Scientist: The target is a DUF721 domain-containing protein from the Bacteroidota/Chlorobiota group, possibly just one domain: MPADGPRPLGEVLKEVIDELGVQEEVDEARVVETWASLAGEKINSVTESAWMKGSTLYVKITSAAWRQELHMNRRKWRDRLNGALEAELVDEIVFR

The starting binder is a nanobody, numbered sequentially: QVQLQESGGGLVQAGGSLRLSCAASGITGSIYRMAWYRQTPGKQRERIAIIDSGGNTDYVDSVKGRFTISRDDAKNTMYLQMNSLIPEDTAVYYCNLLAKPDGAIYLFWGRGTQVTVSS

The predicted pose of the binder on its target:
Amino acid sequence: MPADGPRPLGEVLKEVIDELGVQEEVDEARVVETWASLAGEKINSVTESAWMKGSTLYVKITSAAWRQELHMNRRKWRDRLNGALEAELVDEIVFR
Amino acid sequence: QVQLQESGGGLVQAGGSLRLSCAASGITGSIYRMAWYRQTPGKQRERIAIIDSGGNTDYVDSVKGRFTISRDDAKNTMYLQMNSLIPEDTAVYYCNLLAKPDGAIYLFWGRGTQVTVSS
Repeated sequence: MPADGPRPLGEVLKEVIDELGVQEEVDEARVVETWASLAGEKINSVTESAWMKGSTLYVKITSAAWRQELHMNRRKWRDRLNGALEAELVDEIVFR
Repeated sequence: QVQLQESGGGLVQAGGSLRLSCAASGITGSIYRMAWYRQTPGKQRERIAIIDSGGNTDYVDSVKGRFTISRDDAKNTMYLQMNSLIPEDTAVYYCNLLAKPDGAIYLFWGRGTQVTVSS
């Protein structure tokens, strides 16, 4: 992990296998944490959980009104999220 | 279903102590890190303490030396020991998990517990 995260976890013999698994997990963690940072207090206060499946970010929203608002703007949020990640990690956001 | 339950909040006099708990139920996989956030009215949530799976911790300056985060992996529970409380610590405290319960990495929020520090 970077300097603001936990200690480096990878070790010599596991690096190839862990890099593939660790990189995917690192990317998924980056996505969900970056989403929480971008979403702000109003959205976070109505968010129960967020997770990646494939290249889709799912966000469980407890407010029907907020869910509809977010859904209508899902591509704008996706583009902002990928911009903050500096990588095209998310193809789609689904608000549930 | 993963559920987070905070407890231990309440009213306390300045200079006092509280211990918050966050119990995670329904976790069958790894918990990569646990964190406490707090939110005062009109402000964004602030991550104030974090502990990773290796036990490494970090704190924001305003709580460093007064608050201690810890985790008990056997119980899937984390704690926040809050000492030398001041009125500025008044907030709703939320637990937050990064975990892999079913092959995907999830970020979960708790519902929050109120801490009120009176002068």

How does it sit?

Colleague: All structures and effects here are computed, not measured. CDR3 follows a target strand, with binder L107 and W109 pairing backbones with target A50 and E48. Binder R33, K100 and R45 form salt bridges to helical target residues E33, E25 and E41, respectively.

Scientist: Assume K100F+I105Y+L107I were introduced. Is binding predicted to drop?

Colleague: Yes, sharply. In CDR3, K100 had its salt bridge, I105 lay against target E25, E28 and A29, and L107 against V32 and E33. The variant finds no reliable pose, so lost charge and altered shape are only suspects.

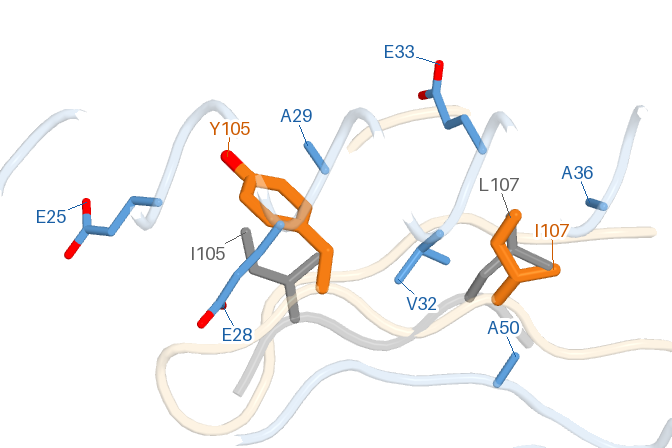
I105Y and L107I near target E28, A29 and V32, with old side chains gray, new ones orange and target residues blue. Throughout, dashed lines are the polar contacts of just the one model drawn; the discussion ignores those that don't recur across predictions.

Scientist: Does A104S compromise predicted binding relative to the running best?

Colleague: No, it's an improvement, and is carried forward. This CDR3 alanine only grazed target E28, W51 and M52. Serine adds a hydrogen bond to the M52 backbone, plausibly securing the loop with little extra bulk.

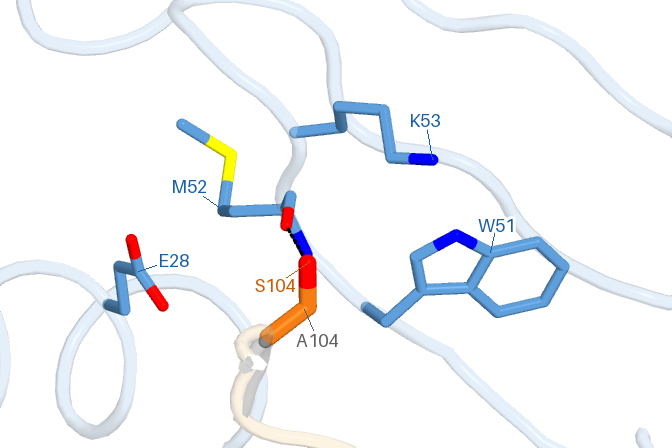
A104S beside target W51 and M52.

Scientist: Is binding preserved in the L98H+Y106K+L107W variant?

Colleague: No, it's predicted to fall steeply. These CDR3 residues touched target A29, W51, and V32 with E33, respectively. No dependable pose emerges. Polar groups may suit those nonpolar contacts poorly, or tryptophan may crowd the helix.

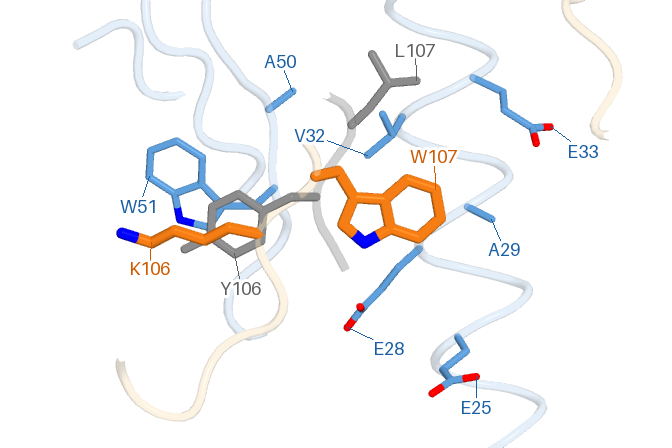
L107W and Y106K near target V32, E33 and W51.

Scientist: Does R33Y+D52T+N56T represent an improvement?

Colleague: Yes, a predicted improvement, and it becomes the running best. In CDR1, Y33 trades the salt bridge to target E33 for a hydrogen bond and also meets V16. CDR2 positions 52 and 56 had no stable contacts; now both threonines hydrogen-bond to target E15, and T52 touches V12. Binder Y32 shifts from target E25 to E19 and L20, while L98 eases off target A29. Engaging this acidic helix probably outweighs the losses, though no replacement earns sole credit.

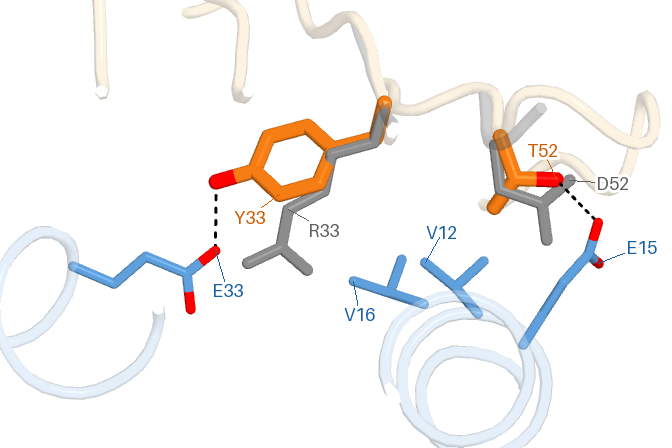
R33Y and D52T near target V12, E15, V16 and E33, with the old binder overlaid on the new pose.

Scientist: Could G54R boost affinity?

Colleague: No, it's predicted to reduce it greatly. The CDR2 glycine's backbone hydrogen-bonded to target E15. Arginine merely rests against E15, and framework Q44 loses target G40 and E41. Despite the complementary charge, the loop may need glycine's flexibility.

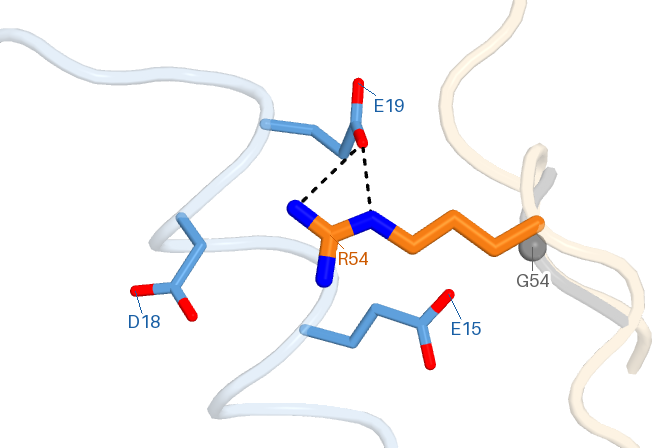
G54R near target E15, D18 and E19.

Scientist: Suppose we introduce T56L+K100S+S104G. Is binding predicted to drop?

Colleague: Yes, drastically, with no trustworthy pose. The replacements remove side chains that bonded to target E15, E25 and the M52 backbone, respectively, so the losses may add up.

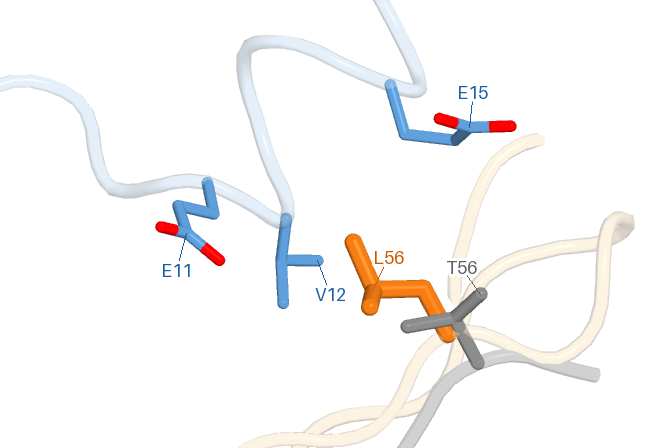
T56L near target E11, V12 and E15.

Scientist: Does Y32S compromise binding?

Colleague: Yes, severely in the prediction, and the binder has no convincing placement. The CDR1 ring covered target E19 and L20. Serine keeps a hydroxyl but is much shorter, suggesting that the ring's surface matters.

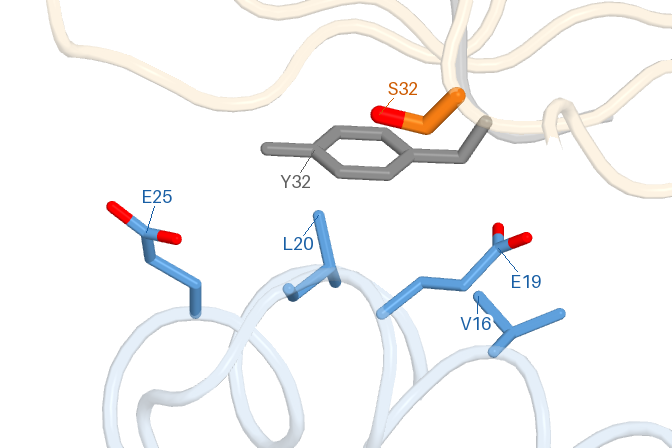
Y32S near target E19 and L20.

Scientist: Is binding preserved with T56S+D102R+Y106W?

Colleague: No, it's predicted to be reduced. S56 keeps the hydrogen bond to target E15, CDR3 position 102 stays unengaged, and W106 adds target S49 to W51. New contacts include a salt bridge from binder R47 to target E33, but T52 loses target V12 and G54 its E15 bond. A loosened CDR2 may be the cost.

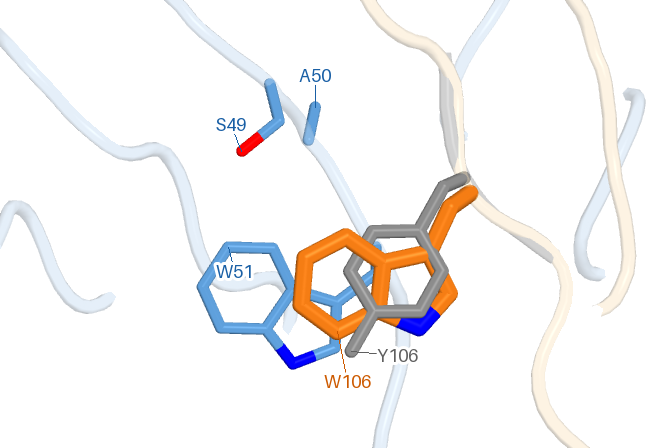
Y106W beside target S49 and W51.

Scientist: Is S104Y an improvement?

Colleague: No, predicted binding is neither better nor worse, so serine stays. Tyrosine gives up the hydrogen bond to target M52 and leans on K53, while binder I105 loses its backbone bond to target E28. The new contact may offset those losses.

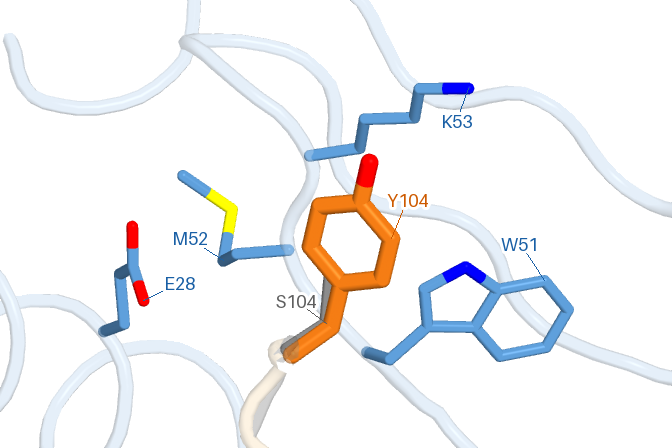
S104Y near target M52 and K53.

Scientist: Could S53Y+G55A+T57Y strengthen binding?

Colleague: No, it's predicted to weaken it greatly. In CDR2, S53 hydrogen-bonded to target E19, whereas Y53 finds no lasting partner. Positions 55 and 57 still only brush target E15 and V12, and binder G54 loses its E15 bond. The added bulk apparently disturbs the loop.

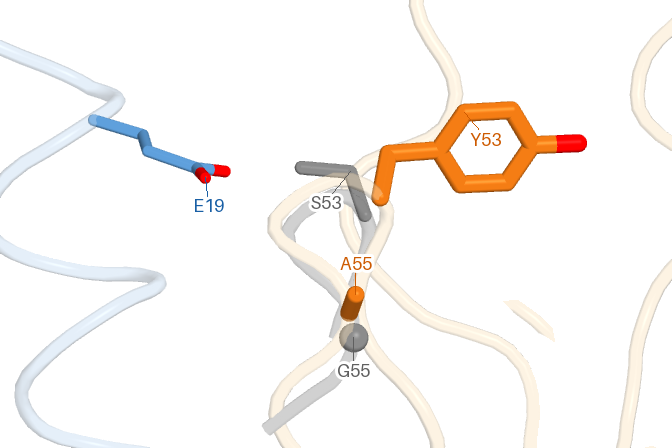
S53Y and G55A near target E19.

Scientist: Assume T52D+T56N+D58S. Is binding predicted to drop?

Colleague: Yes, steeply. Restoring the original residues at 52 and 56 removes their hydrogen bonds to target E15 and puts D52's negative charge near it, probably causing repulsion. Binder position 58 moves from target P8 to R7, and Q44 loses target G40 and E41. This supports the threonines' value, although D58S could contribute.

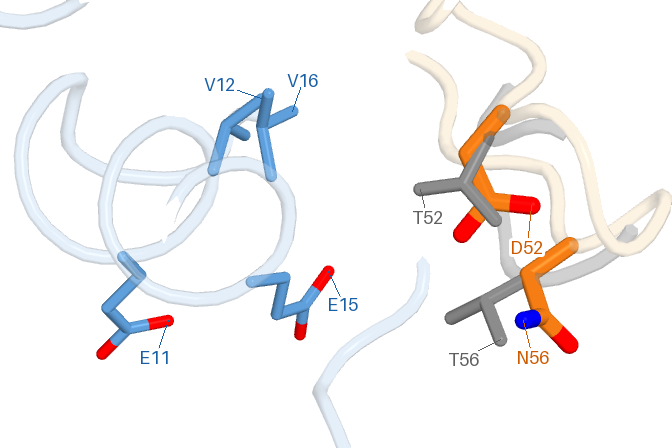
T52D and T56N near target V12 and E15.

Scientist: Does L98R+S104R+F108L compromise binding?

Colleague: Yes, heavily in the prediction, with no reliable pose. In CDR3, L98 skimmed target V16, A29, V32 and E33, S104 bonded to M52, and F108 lay against S49. Arginine may fit poorly among the nonpolar residues around 98, but its effect isn't isolated.

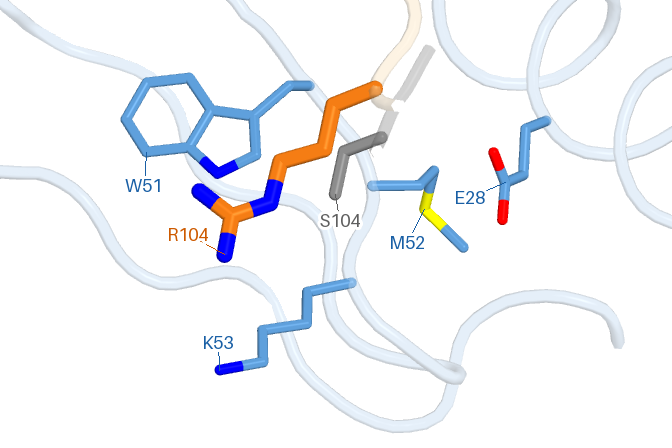
S104R near target W51, M52 and K53.

Scientist: Is binding preserved with S30K+P101E+Y106H?

Colleague: Preserved and improved, by prediction, making this the running best. CDR1 position 30 had no regular partner, and lysine now reaches target E19, where its charge may help, though no salt bridge appears. In CDR3, position 101 remains unengaged and H106 keeps tyrosine's contact with target W51. The credit can't be divided.

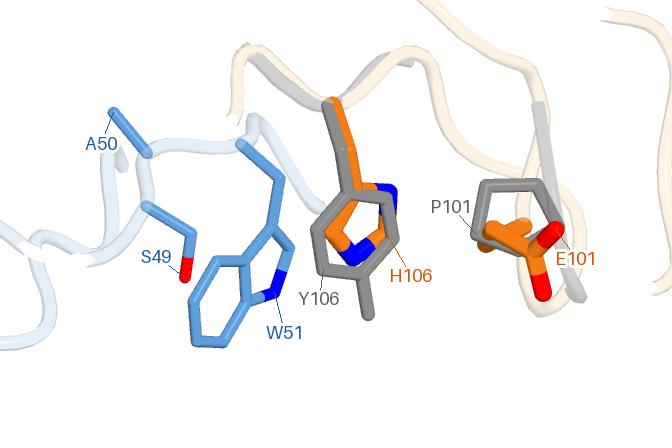
Y106H and P101E, with target S49, A50 and W51.

Scientist: Does Y32F+Y33H+L107R improve binding?

Colleague: No, the prediction is a major regression, without a credible pose. The tyrosines covered target E19, L20, V16 and E33, while L107 sat against V32. Shortening the ring at 33 or placing a charge against valine could be responsible; Y32F can't be judged separately.

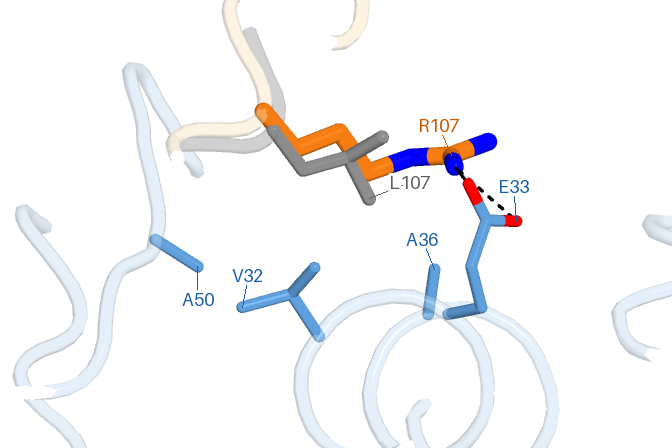
L107R near target V32, E33 and A36.

Scientist: Could T56I+I105T+F108Y boost affinity?

Colleague: No, it's predicted to fall a long way. I56 touches target E11, V12 and E15 but cannot make threonine's hydrogen bond. T105 gains a bond to target E28 yet loses isoleucine's contact with L20 and E25, and Y108 still meets S49. Each site may prefer its earlier polarity.

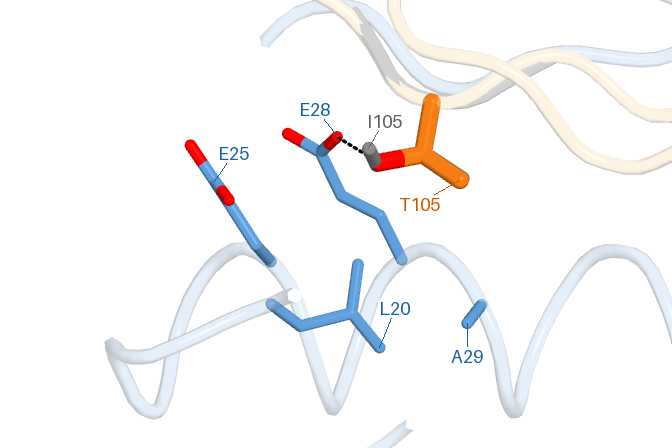
I105T near target L20, E25, E28 and A29.

Scientist: With L98I, is binding predicted to drop?

Colleague: Yes, sharply. Leucine lightly touched target V16, A29, V32 and E33; isoleucine brushes only V32 and E33, while binder R47 gains a salt bridge to E33. These contacts hardly explain so large a loss. Branching nearer the backbone might distort CDR3.

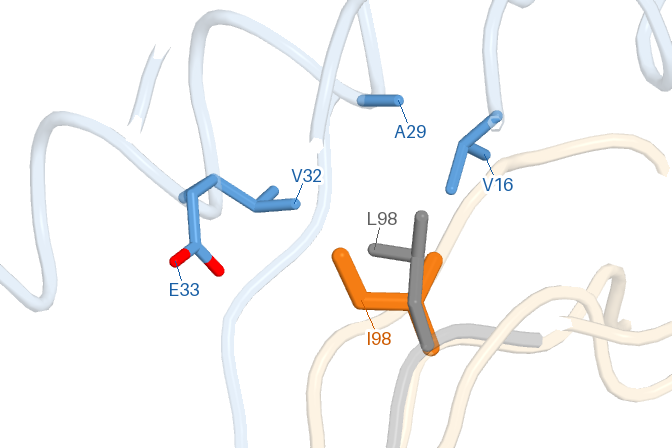
L98I near target V16, A29, V32 and E33.

Scientist: Does Y32E+T57I+H106W compromise binding?

Colleague: Yes, severely in the prediction, leaving no dependable pose. T57 only grazed target V12, and H106 lay against W51. Glutamate at 32 replaces the ring covering target E19 and L20 with a negative charge, making repulsion a plausible cause.

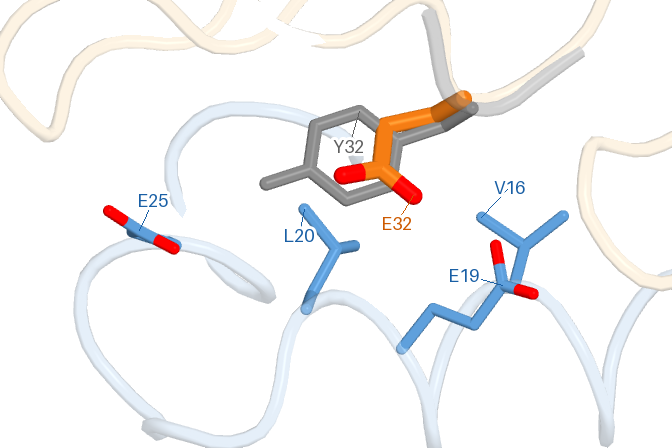
Y32E near target E19, L20 and E25, with the variant overlaid on the earlier design's pose.

Scientist: Which design is best overall?

Colleague: The one carrying S30K+R33Y+D52T+N56T+P101E+A104S+Y106H, with a confidently modelled interface and far better predicted binding than the start: QVQLQESGGGLVQAGGSLRLSCAASGITGKIYYMAWYRQTPGKQRERIAIITSGGTTDYVDSVKGRFTISRDDAKNTMYLQMNSLIPEDTAVYYCNLLAKEDGSIHLFWGRGTQVTVSS

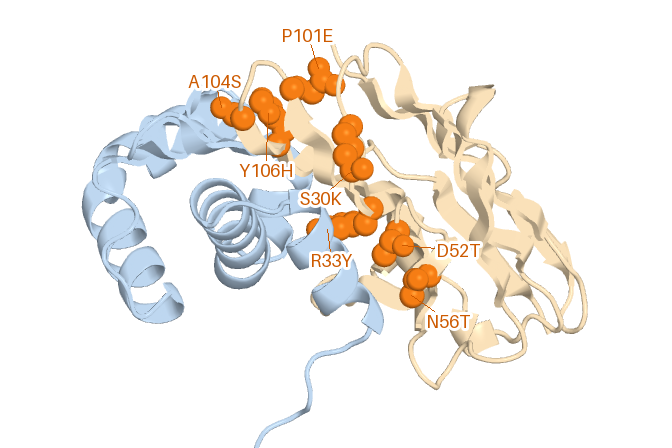
The final complex, with the target pale blue, the binder pale orange and changed side chains as orange spheres.

Scientist: What does this target want from a binder?

Colleague: The predictions favor small, neutral hydrogen-bonding residues along its acidic helix: binder T52 and T56 for target E15, S53 for E19, and glycine at 54. They favor tyrosines at 32 and 33 covering target V16, E19 and L20, with lysines at 30 and 100 near target E19 and E25.

In CDR3, they favor keeping L98, I105 and L107 against the helices, serine or tyrosine at 104, and rings at 106 and 108 along the strand. The strand pairing and the framework contacts around target E41 persist from the start, though their value is untested.

They argue against acidic residues facing target E15 or E19, added bulk at binder positions 53 to 55, and shrinking Y32. Many of these preferences rest on combined replacements and remain tentative, but G54R and L98I show that neither complementary charge nor a conservative swap guarantees a better prediction.